# A nanobody against a saccharopine dehydrogenase NADP binding domain

The starting design was a 121-residue nanobody that lay with its framework face and CDR loops against a largely helical patch of the target, a saccharopine dehydrogenase NADP binding domain-containing protein from a Gammaproteobacteria bacterium. Every structure and binding outcome described here came from computation, and none from experiment.

Target sequence: MQKKYEIVLYGATGFTGQLCAKYFMNNYPDLNWAIAGRDKEKLELLKSDINFSGDILIADGQDLEALNALAEQTKVVLSTAGPFARYGSLLVQACVEQGAHYTDITGENHWVET

Starting nanobody: EVQLVESGGGLVQAGGSLRLSCAASGRTSGIKAIGWFRQAPGKERTFVARIRWSDNNTYYADSVKGRFTISRDNAKNTVYLQMNSLKPEDTAIYYCAALVIDPFGDLDLYWGQGTQVTVSS

Predicted complex (target, then binder):
Amino acid sequence: MQKKYEIVLYGATGFTGQLCAKYFMNNYPDLNWAIAGRDKEKLELLKSDINFSGDILIADGQDLEALNALAEQTKVVLSTAGPFARYGSLLVQACVEQGAHYTDITGENHWVET
Amino acid sequence: EVQLVESGGGLVQAGGSLRLSCAASGRTSGIKAIGWFRQAPGKERTFVARIRWSDNNTYYADSVKGRFTISRDNAKNTVYLQMNSLKPEDTAIYYCAALVIDPFGDLDLYWGQGTQVTVSS
């Protein structure tokens, strides 16, 4: 099955997500990937701030229909939205249902500093 | 928190000019960029222009390039949108928005109240 994207980065506006986005841009200029999250205008400003030329996908973490549409379009969902399992569970479910691989940045990058 | 107050909207004839202002206050040290969006009746809000705080780099939507200029007065934390050669299609509520980095490194977005621009034929 042909997917539109190789990677969708969910949570690009968070600290870790910003680092991941810059890393992909600097090191993988031919990668077909998108940034995603719930706030369109925030993602648009981030896109312009870092000179990202790819697509933005809008999906709220509590909207399973939108998450399914997102997961359907990509081979991999990389989540940097943190280790808050409750926020990521619908995204994982969408990945399983739509045949996308799910990975996240686990460990200390997922906890919130004081 | 960042508060944004827009001003300068109004009614203008096609071909005319307006200058919008966006005054930022509060925790302005975290601002990474200020931009303008607009929303025409019955339409989604769309990007217009932004200025990046670190280097004053500007970026414009294609529909306004050459006609609109975004600029900044660092001493006043104020961003301006100079709108020239206005067309009826520019009629919208114009919102300024600030992209702000919080103490945890996450990005937040703060909005102004909006200012109406009406361009008559």

Residues are numbered sequentially along each chain, without an antibody numbering scheme. The binder's framework met the target's helix at K40, E41 and L45, and CDR2 met it farther along, at S48 and D49. CDR3 reached from this helix to the target's T13, G14, F15 and Q18. Each design was compared with the parent sequence, the best found up to that point.

## The loops around the target's D49

The first replacement was R52->S in CDR2, where the arginine had rested against the target's D49 and hydrogen-bonded to its backbone. Predicted binding was essentially unchanged, and the parent sequence was kept. The serine made its own hydrogen bond to D49, so a short polar group could apparently stand in for the long charged one.

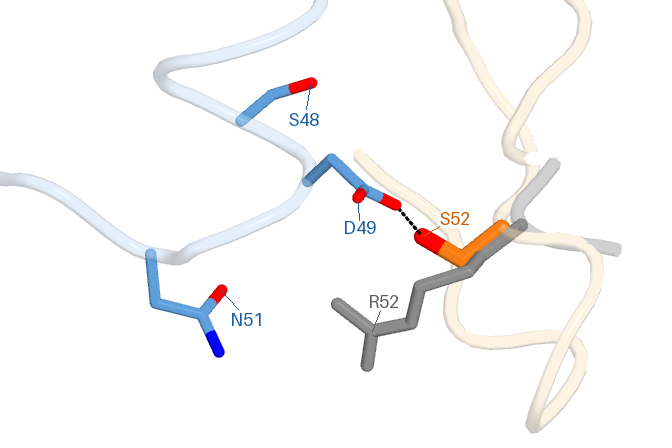
R52->S beside the target's S48, D49 and N51, with the old side chain in gray, the new one in orange and target residues in blue. Dashes in these pictures mark polar contacts in a single prediction; a bond that most other predictions lack is treated as absent in the text.

In CDR1, K32->P replaced a lysine that only grazed the target's D49. This was computed to be strongly unfavorable, and no reliable binding arrangement emerged. So faint a contact hardly explains the loss, though proline removes a positive charge near an aspartate and also constrains the backbone.

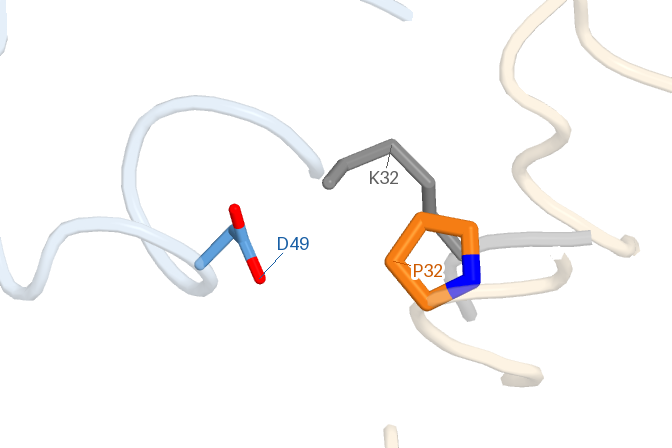
K32->P near the target's D49.

## CDR3, from its base to its tip

The replacement A97->W, at the base of CDR3, exchanged an alanine in marginal contact with the target's L45. Predicted binding was greatly reduced, and the nanobody could not be placed with confidence. There was probably too little room for an indole ring.

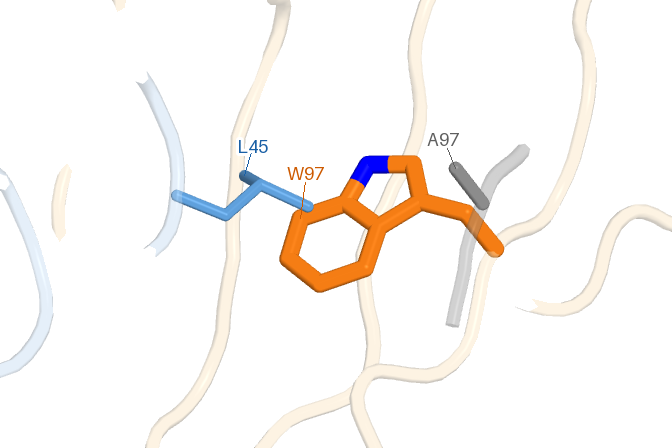
A97->W near the target's L45.

The next design combined G105->T and L107->M. The glycine backbone had hydrogen-bonded to the target's Q18. The leucine had lain against the target's T13, Q18 and L46, while its backbone bonded to the T13 backbone and to K42. The pair was predicted to be severely deleterious, leaving no dependable model of the complex. Threonine restricts the backbone more than glycine, and methionine lacks leucine's branched shape, so either could have disturbed the fit.

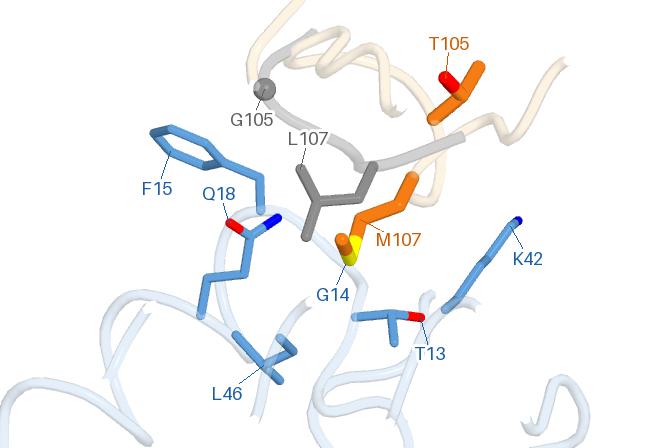
G105->T and L107->M with the target's T13, G14, F15, Q18, K42 and L46.

Farther along CDR3, L109->G removed a side chain that had rested on the target's E41 and K42. Predicted binding fell sharply, and the docking became uncertain. Although both target residues are charged, their hydrocarbon stems offer a nonpolar surface, which glycine presumably left uncovered.

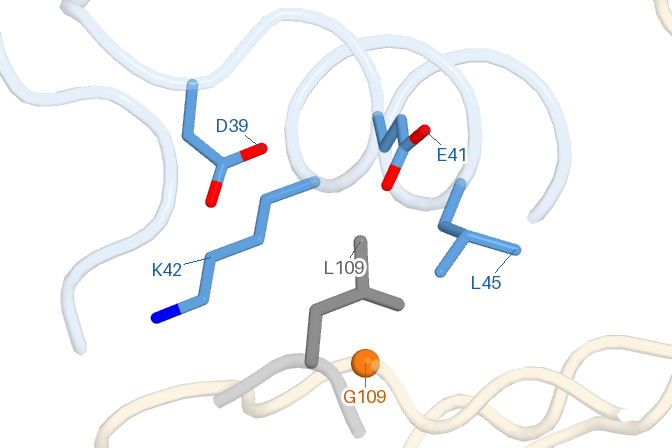
L109->G with the target's D39, E41, K42 and L45.

The replacement L109->H put a ring in place of the same leucine against the target's E41 and K42. It too was computed to be highly unfavorable, with no trustworthy placement. Bulk alone was evidently insufficient, which suggested that leucine's shape or nonpolar character mattered.

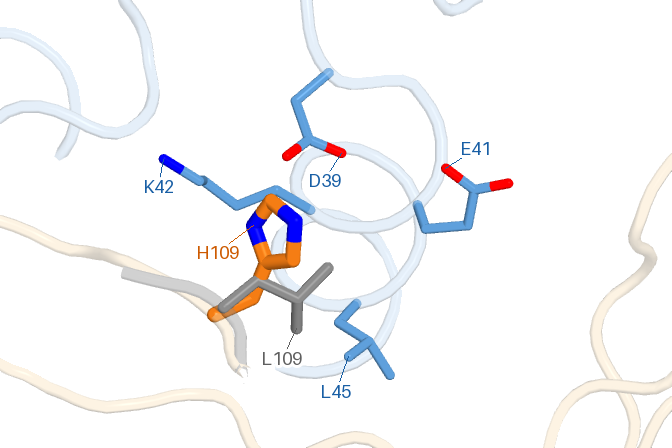
L109->H, overlaid on the parent's pose, with the target's D39, E41, K42 and L45.

## CDR2 and the base of CDR3

In CDR2, Y59->F took the hydroxyl off a tyrosine that just brushed the target's S48. The replacement was predicted to be neutral and was not retained. Phenylalanine kept the same light contact, so the hydroxyl seemed to contribute little.

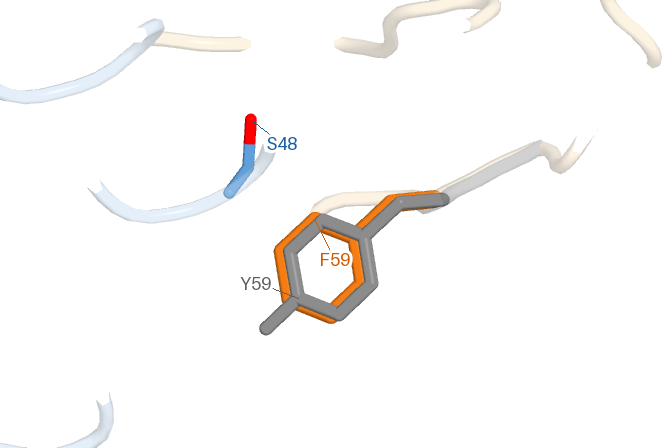
Y59->F near the target's S48.

Another design paired R52->K with A97->L, altering the arginine bonded to the target's D49 and the alanine at the edge of the target's L45. Predicted binding was much reduced, and no credible complex was obtained. Since position 52 had tolerated serine and position 97 had not tolerated tryptophan, crowding by the leucine was the likelier cause, although neither replacement was tested alone.

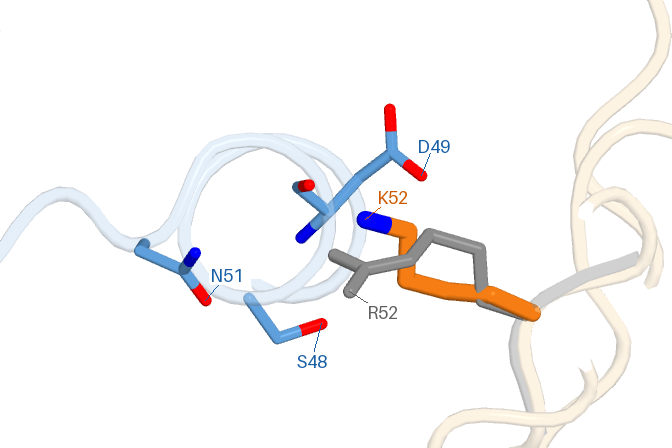
R52->K, overlaid on the parent's pose, with the target's S48, D49 and N51.

## Loop contacts with the target's Q18, L45 and D49

The replacement G105->S added a small side chain to the glycine whose backbone bonded to the target's Q18. The design was computed to be very unfavorable and had no well-defined binding mode. Together with the threonine design, this suggested that the loop needed either a backbone conformation suited to glycine or the space that glycine leaves free.

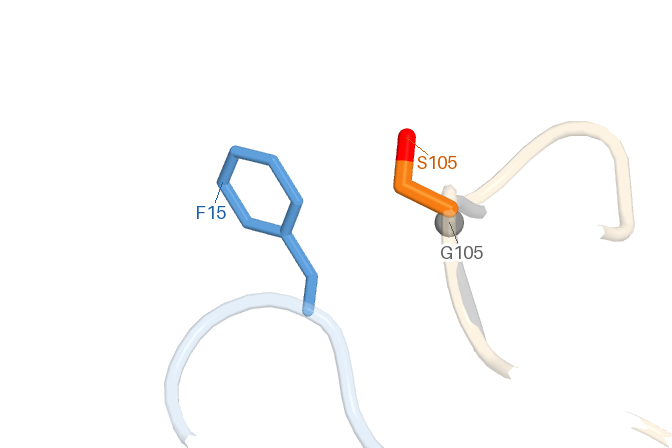
G105->S near the target's F15.

With K32->F, an aromatic ring replaced the CDR1 lysine that skimmed the target's D49. This was predicted to be strongly deleterious, and the complex could not be modelled reliably. Proline and phenylalanine both lack lysine's charge and flexibility, so one of those properties may have mattered more than the slight contact implied.

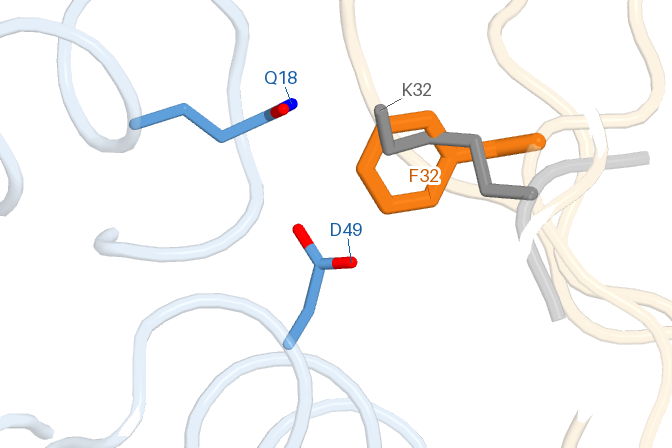
K32->F with the target's Q18 and D49.

D106->W and L107->M were then made together. The aspartate had sat against the target's G14 and hydrogen-bonded to the backbone of F15, while the leucine contacted the target's T13, Q18, K42 and L46. Predicted binding was greatly reduced, with no convincing placement. Tryptophan is much larger than aspartate and cannot accept a hydrogen bond as a carboxylate does, but the methionine may have shared the blame.

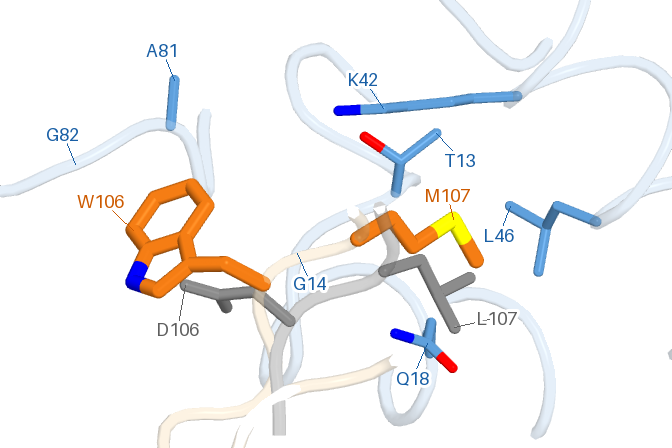
D106->W and L107->M with the target's T13, G14, Q18, K42, L46, A81 and G82.

The replacement L99->F enlarged a CDR3 side chain that lay against the target's L45. The computed effect was strongly unfavorable, and the nanobody's position became uncertain. Both residues are hydrophobic, so the difficulty was probably the size and flatness of the ring.

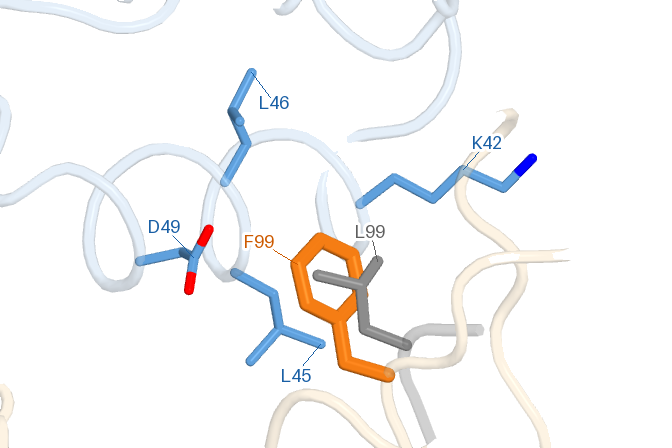
L99->F with the target's K42, L45, L46 and D49.

## The rim of CDR2 and the surface over the target's helix

In CDR2, N57->D changed an asparagine that had no persistent contact with the target. Predicted binding was improved, and this design became the parent sequence. The aspartate made no persistent contact either, so the contacts did not explain the gain. An indirect effect, perhaps through the nearby binder arginines R50 and R52, was only a possibility.

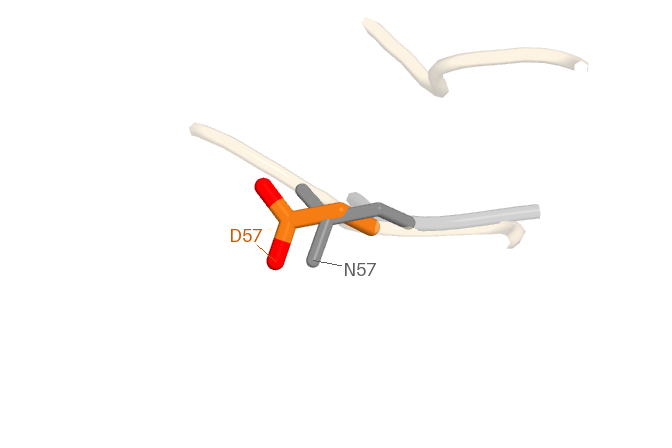
N57->D, with no target residue close enough to be drawn.

On this background, A97->Y was combined with L109->D. The alanine had lightly touched the target's L45, and the leucine had covered the target's E41 and K42. The combination was predicted to be highly deleterious and yielded no reliable complex. Either replacement could have been enough, since tyrosine again added bulk at position 97, while aspartate gave up a nonpolar contact and brought negative charge toward the target's E41.

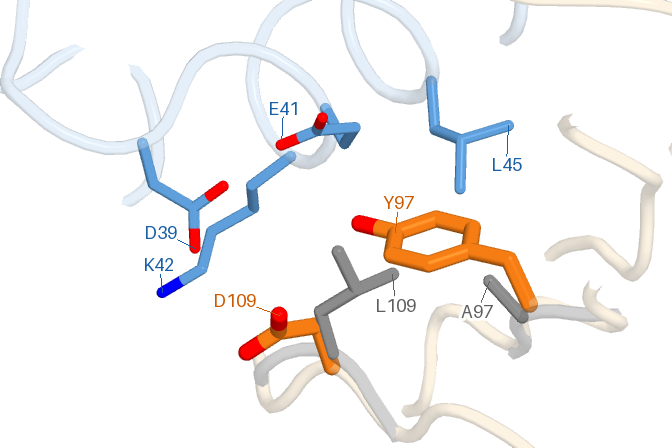
L109->D and A97->Y, overlaid on the parent's pose, with the target's D39, E41, K42 and L45.

The next design joined A33->L in CDR1 with I101->T in CDR3. The alanine had made only glancing contact with the target's D49, as had the isoleucine with the target's Q18. This pair was computed to be favorable, and both replacements joined D57 in the new parent sequence.

The binder's L33 now lay against the target's L45 and D49, while T101 had no lasting contact. Elsewhere, the binder's K32 settled against D49, its F47 met the target's L45, and its R52 formed a salt bridge with D49. Leucine plausibly filled a gap over the helix and helped its neighbors close in, but the two replacements were never separated, so neither could be credited alone.

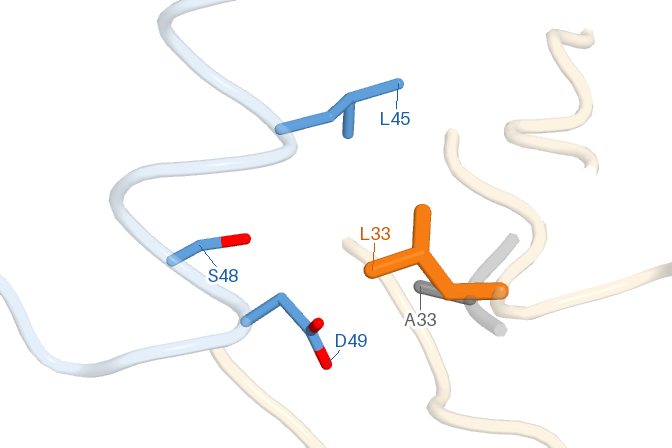
A33->L with the target's L45, S48 and D49.

## The outer positions and the CDR3 tip

N56->D in CDR2 and V100->T in CDR3 altered residues with no consistent target contact. Predicted binding was about unchanged, and the parent sequence stayed as it was. Neither new side chain engaged the target, which probably explained the tolerance. The binder's K32 lost its packing against the target's D49 at no evident cost.

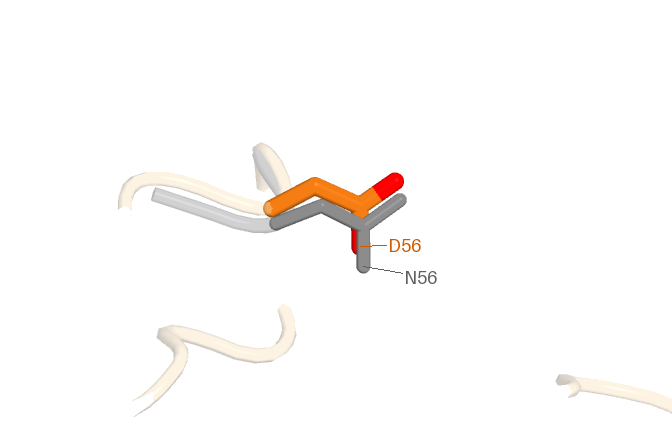
N56->D, with no target residue close enough to be drawn.

D106->F and L107->N replaced the aspartate that met the target's G14 and F15 and the leucine nestled among the target's T13, Q18 and L46. Predicted binding was reduced by a wide margin, and the pair was discarded.

F106 made no stable contact. N107 still hydrogen-bonded to the target's T13 backbone and, through its own backbone, to K42, but leucine's packing was gone. The binder's K32 left the target's D49 and bonded to Q18, while the binder's L99 and G105 lost their contacts with the target's L45 and Q18, respectively. The remaining hydrogen bonds apparently could not hold the loop in place, although the share of each replacement was unresolved.

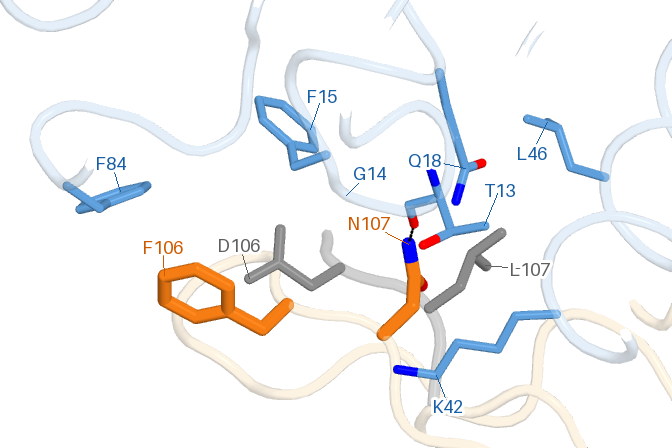
D106->F and L107->N with the target's T13, G14, F15, Q18, K42, L46 and F84.

## The whole interface

The best design carried A33->L, N57->D and I101->T. Its predicted binding was greatly improved over the start, and its interface was modelled with confidence.

Final nanobody: EVQLVESGGGLVQAGGSLRLSCAASGRTSGIKLIGWFRQAPGKERTFVARIRWSDNDTYYADSVKGRFTISRDNAKNTVYLQMNSLKPEDTAIYYCAALVTDPFGDLDLYWGQGTQVTVSS

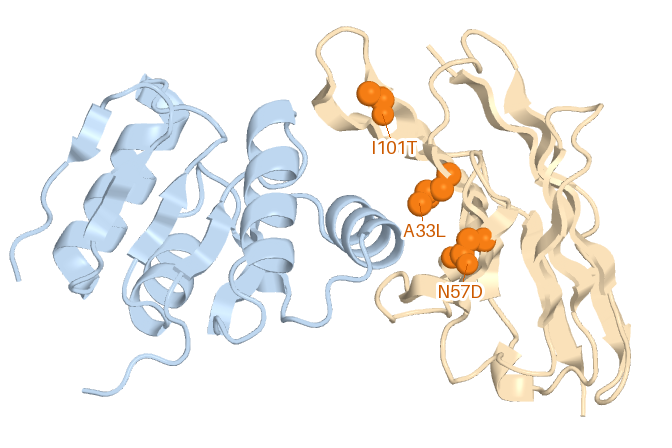
The final complex, with the target in pale blue, the binder in pale orange and the side chains that differ from the start as orange spheres.

The predictions favored a closely fitted hydrophobic cover for the target's L45, supplied by the binder's L33, F37, F47 and L99. Next to it, the binder's F37, L109 and W111 lay over the target's E41, with L109 also covering K42. Polar partners flanked this core. The binder's E44 and R45 held the target's K40, its R50 hydrogen-bonded to S48, and its K32 and R52 formed salt bridges with D49, although serine had served at position 52 in the starting background.

Toward the target's T13 to Q18, the predictions favored glycine at binder position 105, followed by aspartate to bond with the F15 backbone and leucine to pack among T13, Q18 and L46, though the last two were only ever changed in pairs. They also favored keeping D57 and T101, despite their lack of steady contacts. They argued against bulk at position 97, a phenylalanine ring at 99, proline or phenylalanine at 32, even a small side chain at 105, and glycine or polar residues in place of the leucine at 109.